Mutating a nanobody against a ParE-like toxin domain

The target is a ParE-like toxin domain-containing protein from Verrucomicrobiota.

Target sequence: MTIPSSGTQEFWQLYRALPLPVRMLARKNYALWSANAFHPSLHFKSIGKPNWSVRVGDHYRAVGKFTGDSFLWQWIGTHEDYNKRF

Starting nanobody, numbered sequentially along the chain: QVQLVESGGGLVQAGGSLRLSCAASGRTSGILFMGWFRQAPGKEREFVAVVSWSDGSTDYAHSVKGRFTISRDNAKNTVYLQMNSLKPEDTAVYYCAVIAYDEFGFAEEYWGQGTQVTVSS

In silico complex, binder last:
């Protein structure tokens, strides 16, 4: 089961600003999410309307929302910044 | 907004089978996914199986592939989990979950109260 997804301009700007090791981890986690969004290491869950989050390692998070039958990635950053914003 | 009622749990010997059911009621027009999670004592809740409401595609946790089968009845807003070749490691509270759009157009997750499955050796 694959959920179609895309990213906002802001998401990609934040992604490109990440350290290389984190960008590689984010792509690995996206591959897992694409294969199975409910893979246990991702902790894909609702965090309050309209936001859904996944873990990117221990120290990073990505956030998005459902749009129709698709998913739109809107934000990626440190767990610390996640706690402040979400 | 969505109420979930699980049934079919119980005690079964290793190698046995059980079939869980979960019926959704209330605001069911926006269902995206229905599925099952489980939680054993002292462990985090873990994904078991999910089915897409639109196209019927499924996914399973690696630990249950080949033994468990999720199925749906869209007319009854019900999912089933056929659990075969049960092992003591499958002992857990099984929770039905649904992801559905609410009346404001936001996707939310809804959870049942859980049903106990105990697999004895």
């Amino acid at each position: 089961m694959t959920i179609p997804s895309s990213g906002t301009q802001e998401f990609w700007q934040l992604y490109r600003a990440l350290p290389l090791p984190v960008r590689m981890l984010a792509r690995k986690n996206y591959a897992l999410w694409s294969a199975n969004a409910f893979h246990p290491s991702l902790h894909f869950k609702s965090i309050g309307k309209p936001n859904w989050s996944v873990r990117v390692g221990d120290h990073y998070r990505a956030v998005g929302k459902f749009t129709g039958d698709s998913f739109l990635w809107q934000w990626i950053g440190t767990h610390e910044d996640y706690n402040k914003r979400f | 907004q969505v109420q979930l009622v699980e049934s079919g749990g119980g005690l079964v010997q290793a190698g046995g089978s059980l079939r869980l059911s979960c019926a959704a009621s209330g605001r069911t027009s926006g269902i995206l996914f229905m599925g099952w999670f489980r939680q054993a004592p002292g462990k985090e809740r873990e994904f078991v199986a999910v089915v897409s409401w639109s196209d019927g595609s499924t996914d399973y946790a690696h630990s249950v592939k080949g033994r468990f089968t999720i199925s749906r009845d869209n007319a009854k807003n019900t999912v089933y989990l056929q659990m075969n070749s049960l092992k003591p490691e499958d002992t857990a509270v099984y929770y039905c979950a649904v992801i559905a759009y609410d009346e404001f157009g936001f996707a939310e997750e809804y959870w049942g109260q859980g049903t106990q499955v105990t697999v004895s050796s």

Every structure and outcome here reflects how a prediction model sees the interface, and none is a laboratory measurement.

The first candidate carries D59Y/Y101F and is predicted to bind far worse than the reference, meaning the best design so far, here the starting nanobody. In the reference, D59 in CDR2 lies against the target's M1 and N36 and hydrogen bonds to the M1 backbone. Y101 in CDR3 rests on the target's G68 and hydrogen bonds to its backbone. The mutations add bulk at 59 and remove a hydroxyl at 101, but the candidate cannot be placed reliably on the target, and neither can be blamed separately.

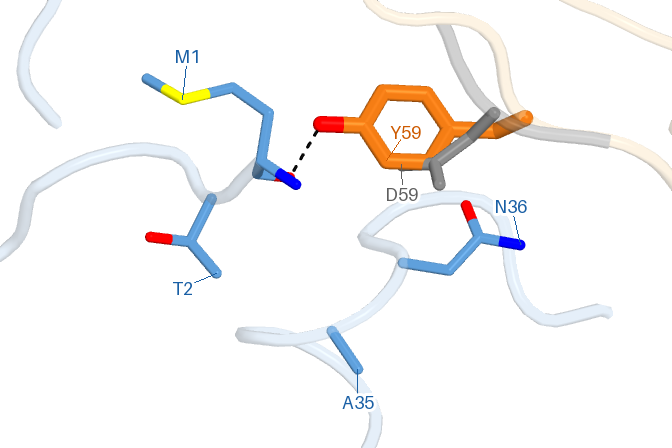
D59Y beside the target's M1, T2, A35 and N36, with the old side chain in gray, the new one in orange and target residues in blue. Dashes in these pictures mark polar contacts in a single prediction; the text follows the consensus of the predictions, so the two can differ.

Y101R, made on the starting nanobody, is predicted to bind far worse. Again no trustworthy arrangement of the complex emerges. Arginine can donate hydrogen bonds, but it is charged and flexible, and it probably cannot replace a flat ring lying against the target's G68, where the absence of a side chain leaves the backbone exposed.

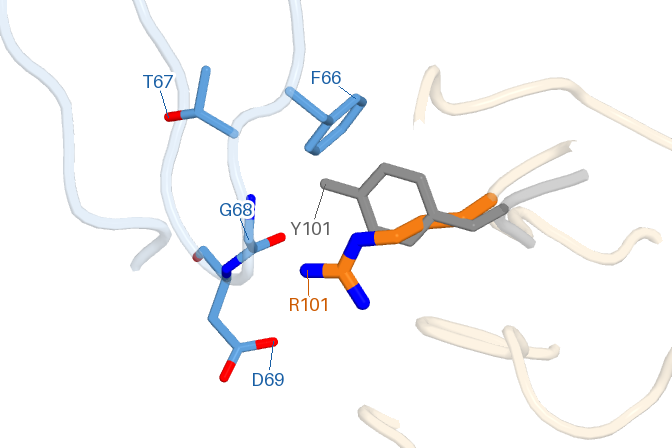
Y101R, laid onto the earlier design's pose, with the target's F66, T67, G68 and D69.

With E109F in CDR3, the nanobody is predicted to bind better. The glutamate touched the target's S46 and W52 and hydrogen bonded to the S46 backbone. Phenylalanine gives up S46 and keeps only W52. A nonpolar ring suits a tryptophan neighbor, which may outweigh the lost bond, although the contacts do not establish that a ring is needed. This candidate becomes the reference.

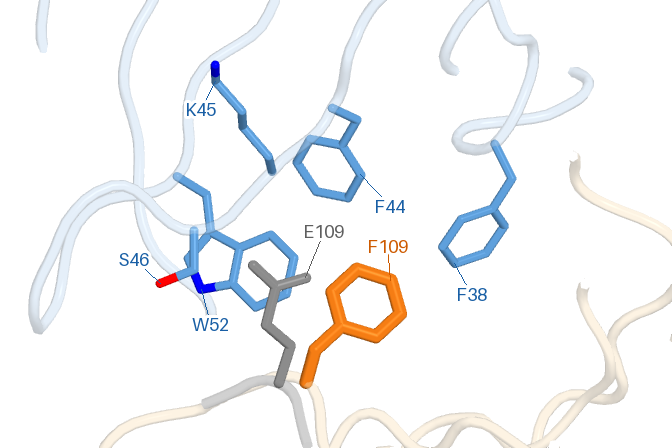
E109F with the target's F38, F44, K45, S46 and W52.

The next candidate, F106I, is predicted to bind far worse. Both the old and the new CDR3 side chain sit against the target's K49 and P50, so the contacts alone do not explain the drop. One possibility is that a broad phenyl ring covers the proline and the lysine's carbon chain better than branched isoleucine does. F106 stays.

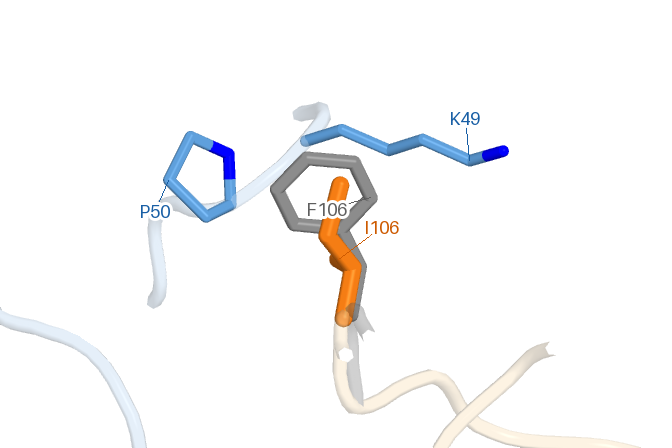
F106I with the target's K49 and P50.

Y101R, now in the F109 background, is again predicted to bind far worse. In this reference the tyrosine lies on the target's G68 and hydrogen bonds to the backbones of both T67 and G68. With arginine, the binding mode is uncertain. The same result in two backgrounds strengthens the inference that this target loop favors tyrosine's shape and polar tip.

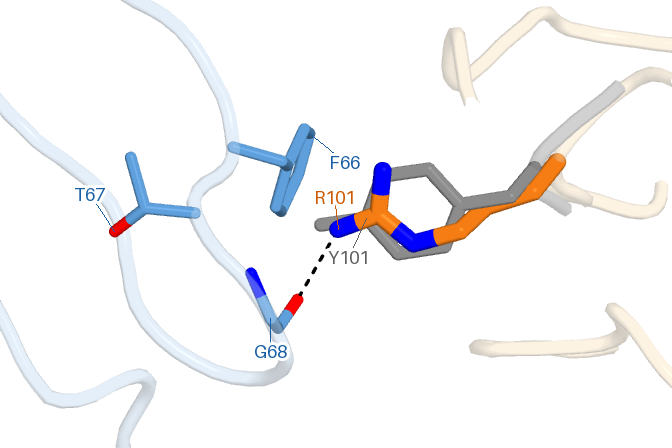
Y101R with the target's F66, T67 and G68.

Changing CDR2 with S57K gives a candidate predicted to bind far worse. Serine fits against the target's first residue, M1, whereas lysine only grazes it. A longer side chain need not make more contact: there may be room here only for a small one, and serine is retained.

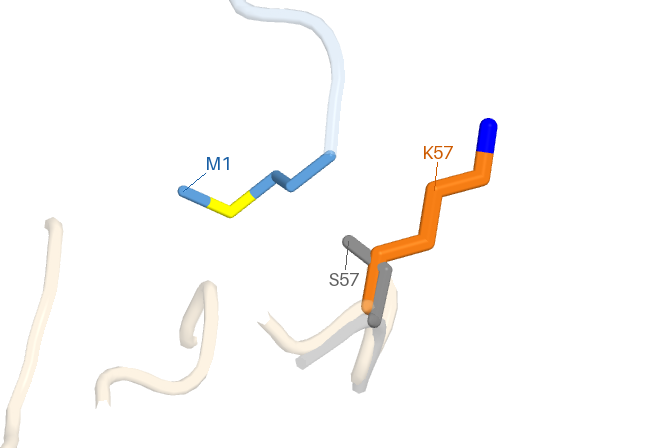
S57K with the target's M1.

One position along, T58Y is predicted to bind about as well as the reference. Threonine has only a marginal contact with the target's M1, and the much larger tyrosine has no more. This CDR2 position appears to lie at the edge of the interface, where added bulk makes little difference. The reference keeps T58.

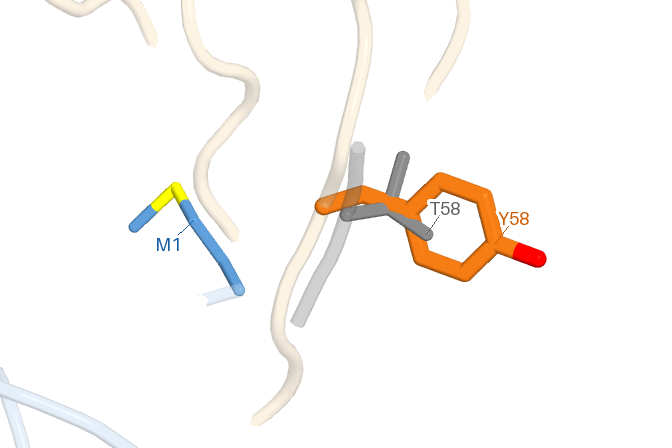
T58Y with the target's M1.

The pair L32Y/F106Y is predicted to bind far worse. In the reference, the binder's L32 in CDR1 makes a hydrophobic contact with the target's F66, and F106 covers the target's K49 and P50. Both mutations bring a hydroxyl to a nonpolar contact, and the first also adds bulk. The modelled complex is too uncertain to read new contacts from, and either mutation could be responsible.

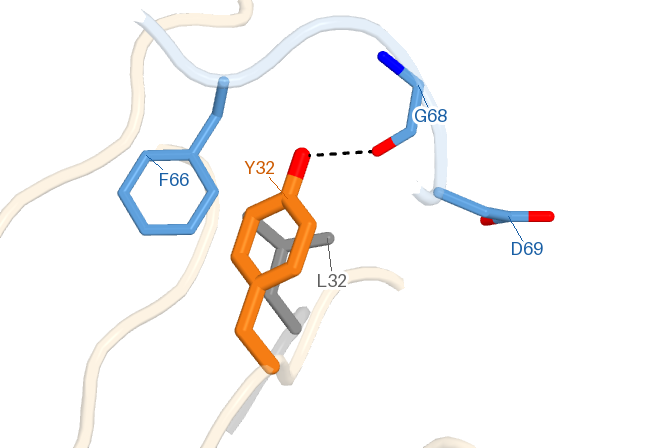
L32Y with the target's F66, G68 and D69.

L32M on its own is also predicted to bind far worse. Methionine is hydrophobic and close to leucine in size, yet the contact with the target's F66 gives way to a complex with no dependable placement. Hydrophobicity alone therefore seems insufficient, and leucine's compact, branched shape may be what fits beside that ring. Leucine stays.

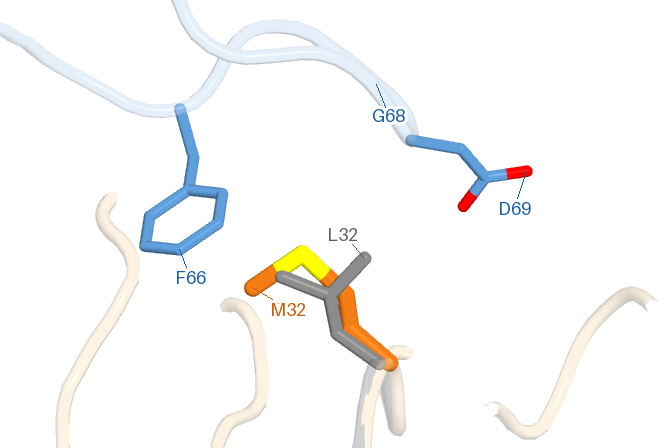
L32M with the target's F66, G68 and D69.

For E108W in CDR3, the prediction is that it binds far worse. In the current reference, the glutamate hydrogen bonds to the target's S46 and lies alongside K49. Tryptophan removes a hydrogen bond acceptor and a negative charge near that lysine, and it needs much more room. Any of these could matter, but the candidate's position on the target is too doubtful to say which.

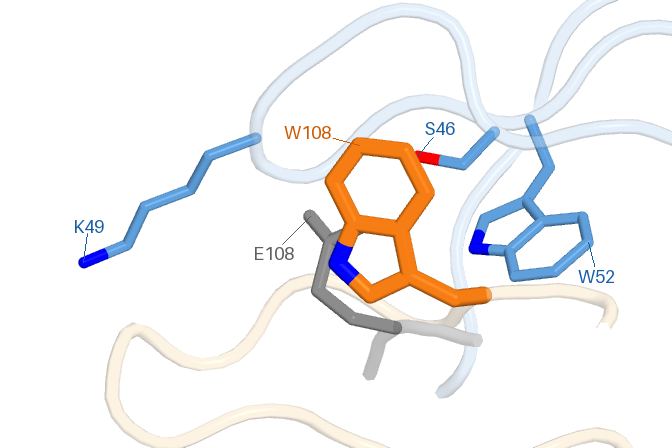
E108W with the target's S46, K49 and W52.

The candidate with S52K/F109D is predicted to bind better. The binder's S52 in CDR2 touched the target's M1, and lysine keeps that contact while adding a hydrogen bond to the backbone of T2. Aspartate at 109 still lies against the target's W52, so that contact does not require an aromatic residue. Elsewhere, the binder's F33 in CDR1 gains a contact with the target's F38. The new hydrogen bond is a plausible contributor, but the mutations arrive together and neither can take the credit. Both enter the reference.

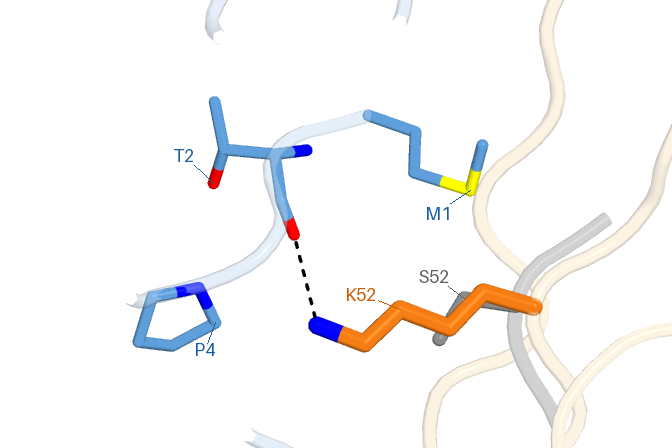
S52K with the target's M1, T2 and P4.

Combining F33Y/Y101E gives a nanobody predicted to bind far worse. The binder's F33 sits among the target's M1, I3, F38 and F66, a hydrophobic cluster where a hydroxyl could be costly to bury. Y101E replaces the tyrosine that bonds to the target's T67 and G68 backbone with an acid, which cannot donate hydrogen bonds when charged. No reliable complex is obtained, so these remain two possible causes, and both mutations are dropped.

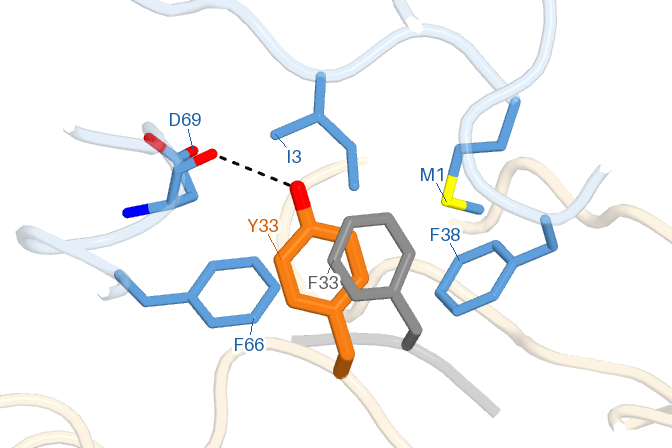
F33Y with the target's M1, I3, F38, F66 and D69.

S57M is predicted to bind far worse. Like lysine before it, methionine only brushes the target's M1, where serine made a proper contact. The binder's K52 also loses its hydrogen bond to the target's T2. Since methionine is uncharged, size is a better shared explanation than charge, and a long side chain here may disturb how CDR2 meets the target's N-terminus.

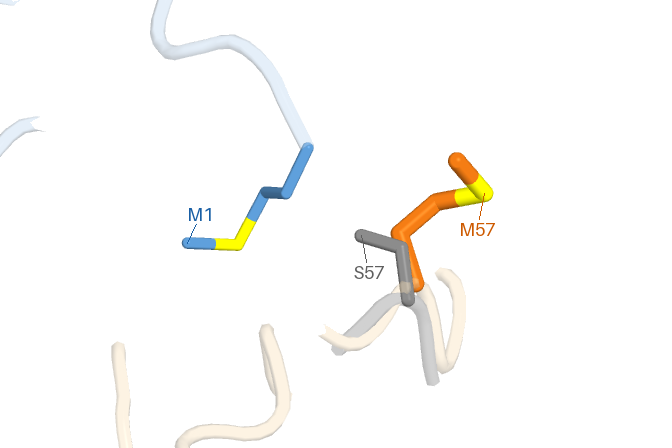
S57M with the target's M1.

With the smaller changes S57A/T58N, the candidate is predicted to bind worse, though the drop is less severe. Alanine keeps the contact with the target's M1, and asparagine remains as peripheral as threonine was. The losses appear elsewhere: the binder's F33 leaves the target's F38, and K52 no longer bonds to the target's T2. The serine hydroxyl may help position CDR2, but T58N could also be involved. Neither mutation is kept.

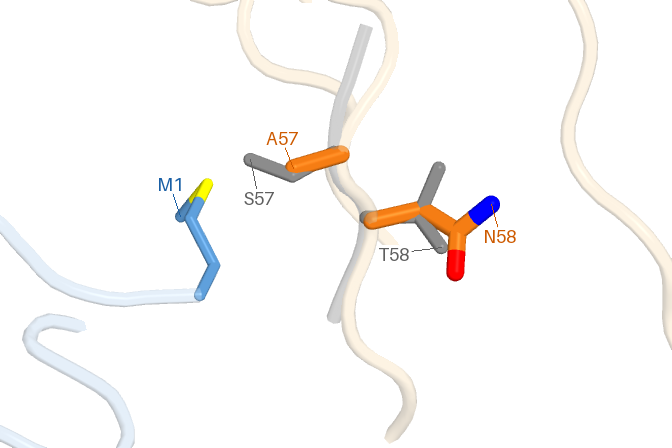
S57A and T58N with the target's M1.

The single mutation D59I is predicted to bind better. In the current reference, aspartate touches the target's M1 and N36 but no longer makes the hydrogen bond seen in the starting design. Isoleucine touches the same residues. The likely gain is that a nonpolar side chain now meets the methionine, in place of a charge with no bonding partner on the target. The earlier tyrosine here was bulkier and came with Y101F, so it does not contradict this reading. I59 is carried forward.

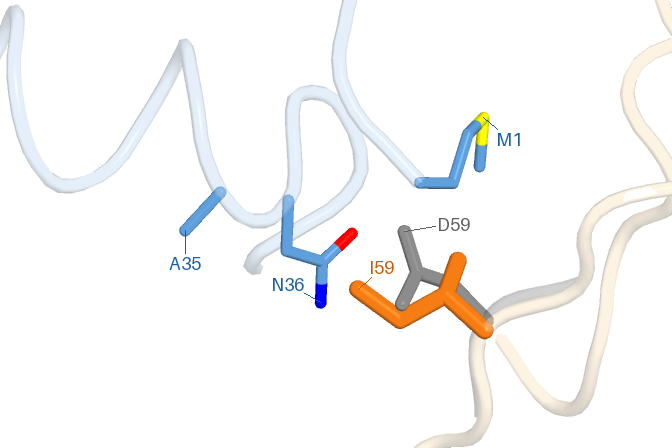
D59I with the target's M1, A35 and N36.

Next, S57T/F106T is predicted to bind far worse. The nanobody shifts on the target. T57 finds no consistent partner, and T106 sits against the target's L32 and S41, whereas F106 lay on K49 and P50. The binder's F33, K52 and I59 all lose the target's M1. These new contacts belong to a different binding mode and do not make up for the old ones. Both positions have been sensitive before, so either mutation might drive the shift.

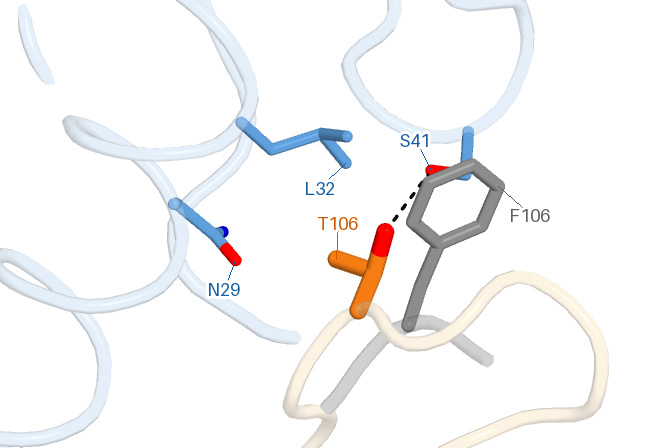
F106T with the target's N29, L32 and S41, the old binder laid onto the new pose.

E108W, introduced into the reference that now has K52, I59 and D109, is predicted to bind worse. This time the new contacts can be read. Tryptophan lies against the target's G48 and K49, but the glutamate's hydrogen bond to S46 is gone, as is the salt bridge between the binder's D102 in CDR3 and the target's K49. The drop is smaller than before, and both results suggest that this site favors a polar, acidic residue over a large ring. E108 stays.

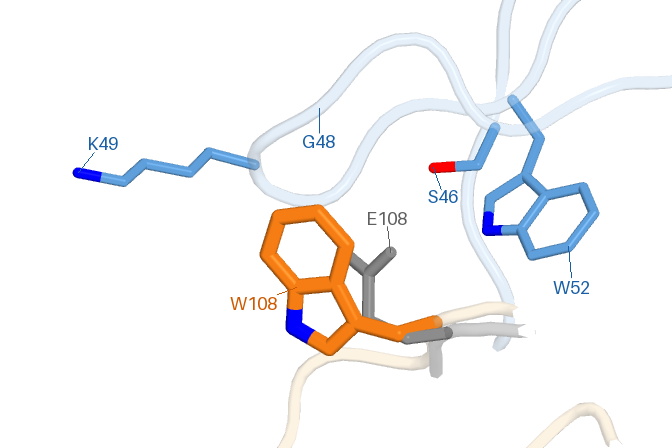
E108W with the target's S46, G48, K49 and W52.

The best design overall is the one obtained with D59I. It differs from the starting nanobody by S52K/D59I/E109D, has a confidently modelled interface, and is predicted to bind far better than the start.

Final sequence: QVQLVESGGGLVQAGGSLRLSCAASGRTSGILFMGWFRQAPGKEREFVAVVKWSDGSTIYAHSVKGRFTISRDNAKNTVYLQMNSLKPEDTAVYYCAVIAYDEFGFAEDYWGQGTQVTVSS

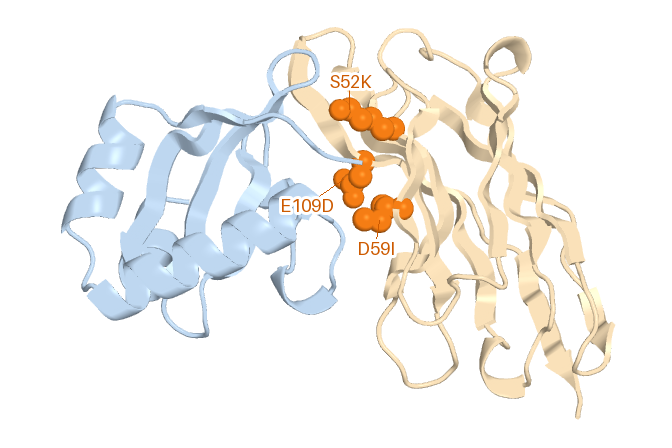
The whole final complex, with the target in pale blue, the binder in pale orange and the side chains that differ from the start as orange spheres.

For this target, the predictions favor a binder that covers the hydrophobic residues M1, I3, F38, W52 and F66 with well-fitted nonpolar side chains. The binder's F33 is central, meeting all of them except W52, and its L32 meets F66, where even methionine is a poor substitute. The binder's F47, V50 and I99 also cover F38, while A107 touches F66 and hydrogen bonds to W52 through its backbone, though these four were never varied. Around the target's N-terminus, the favored CDR2 has a small serine at 57, a nonpolar isoleucine at 59, and a lysine at 52 that reaches the T2 backbone, with the lysine's benefit seen only alongside F109D.

In CDR3, the predictions favor tyrosine at 101 for the target's T67 and G68 backbone, phenylalanine at 106 for K49 and P50, and the acids D102 and E108 for K49 and S46. Position 109 is more permissive, with phenylalanine and aspartate each appearing in an improved design, and position 58 accepts tyrosine without gain. The changes to avoid are long side chains at 57, arginine at 101, isoleucine at 106, tryptophan at 108, and anything that pulls the binder away from the target's M1.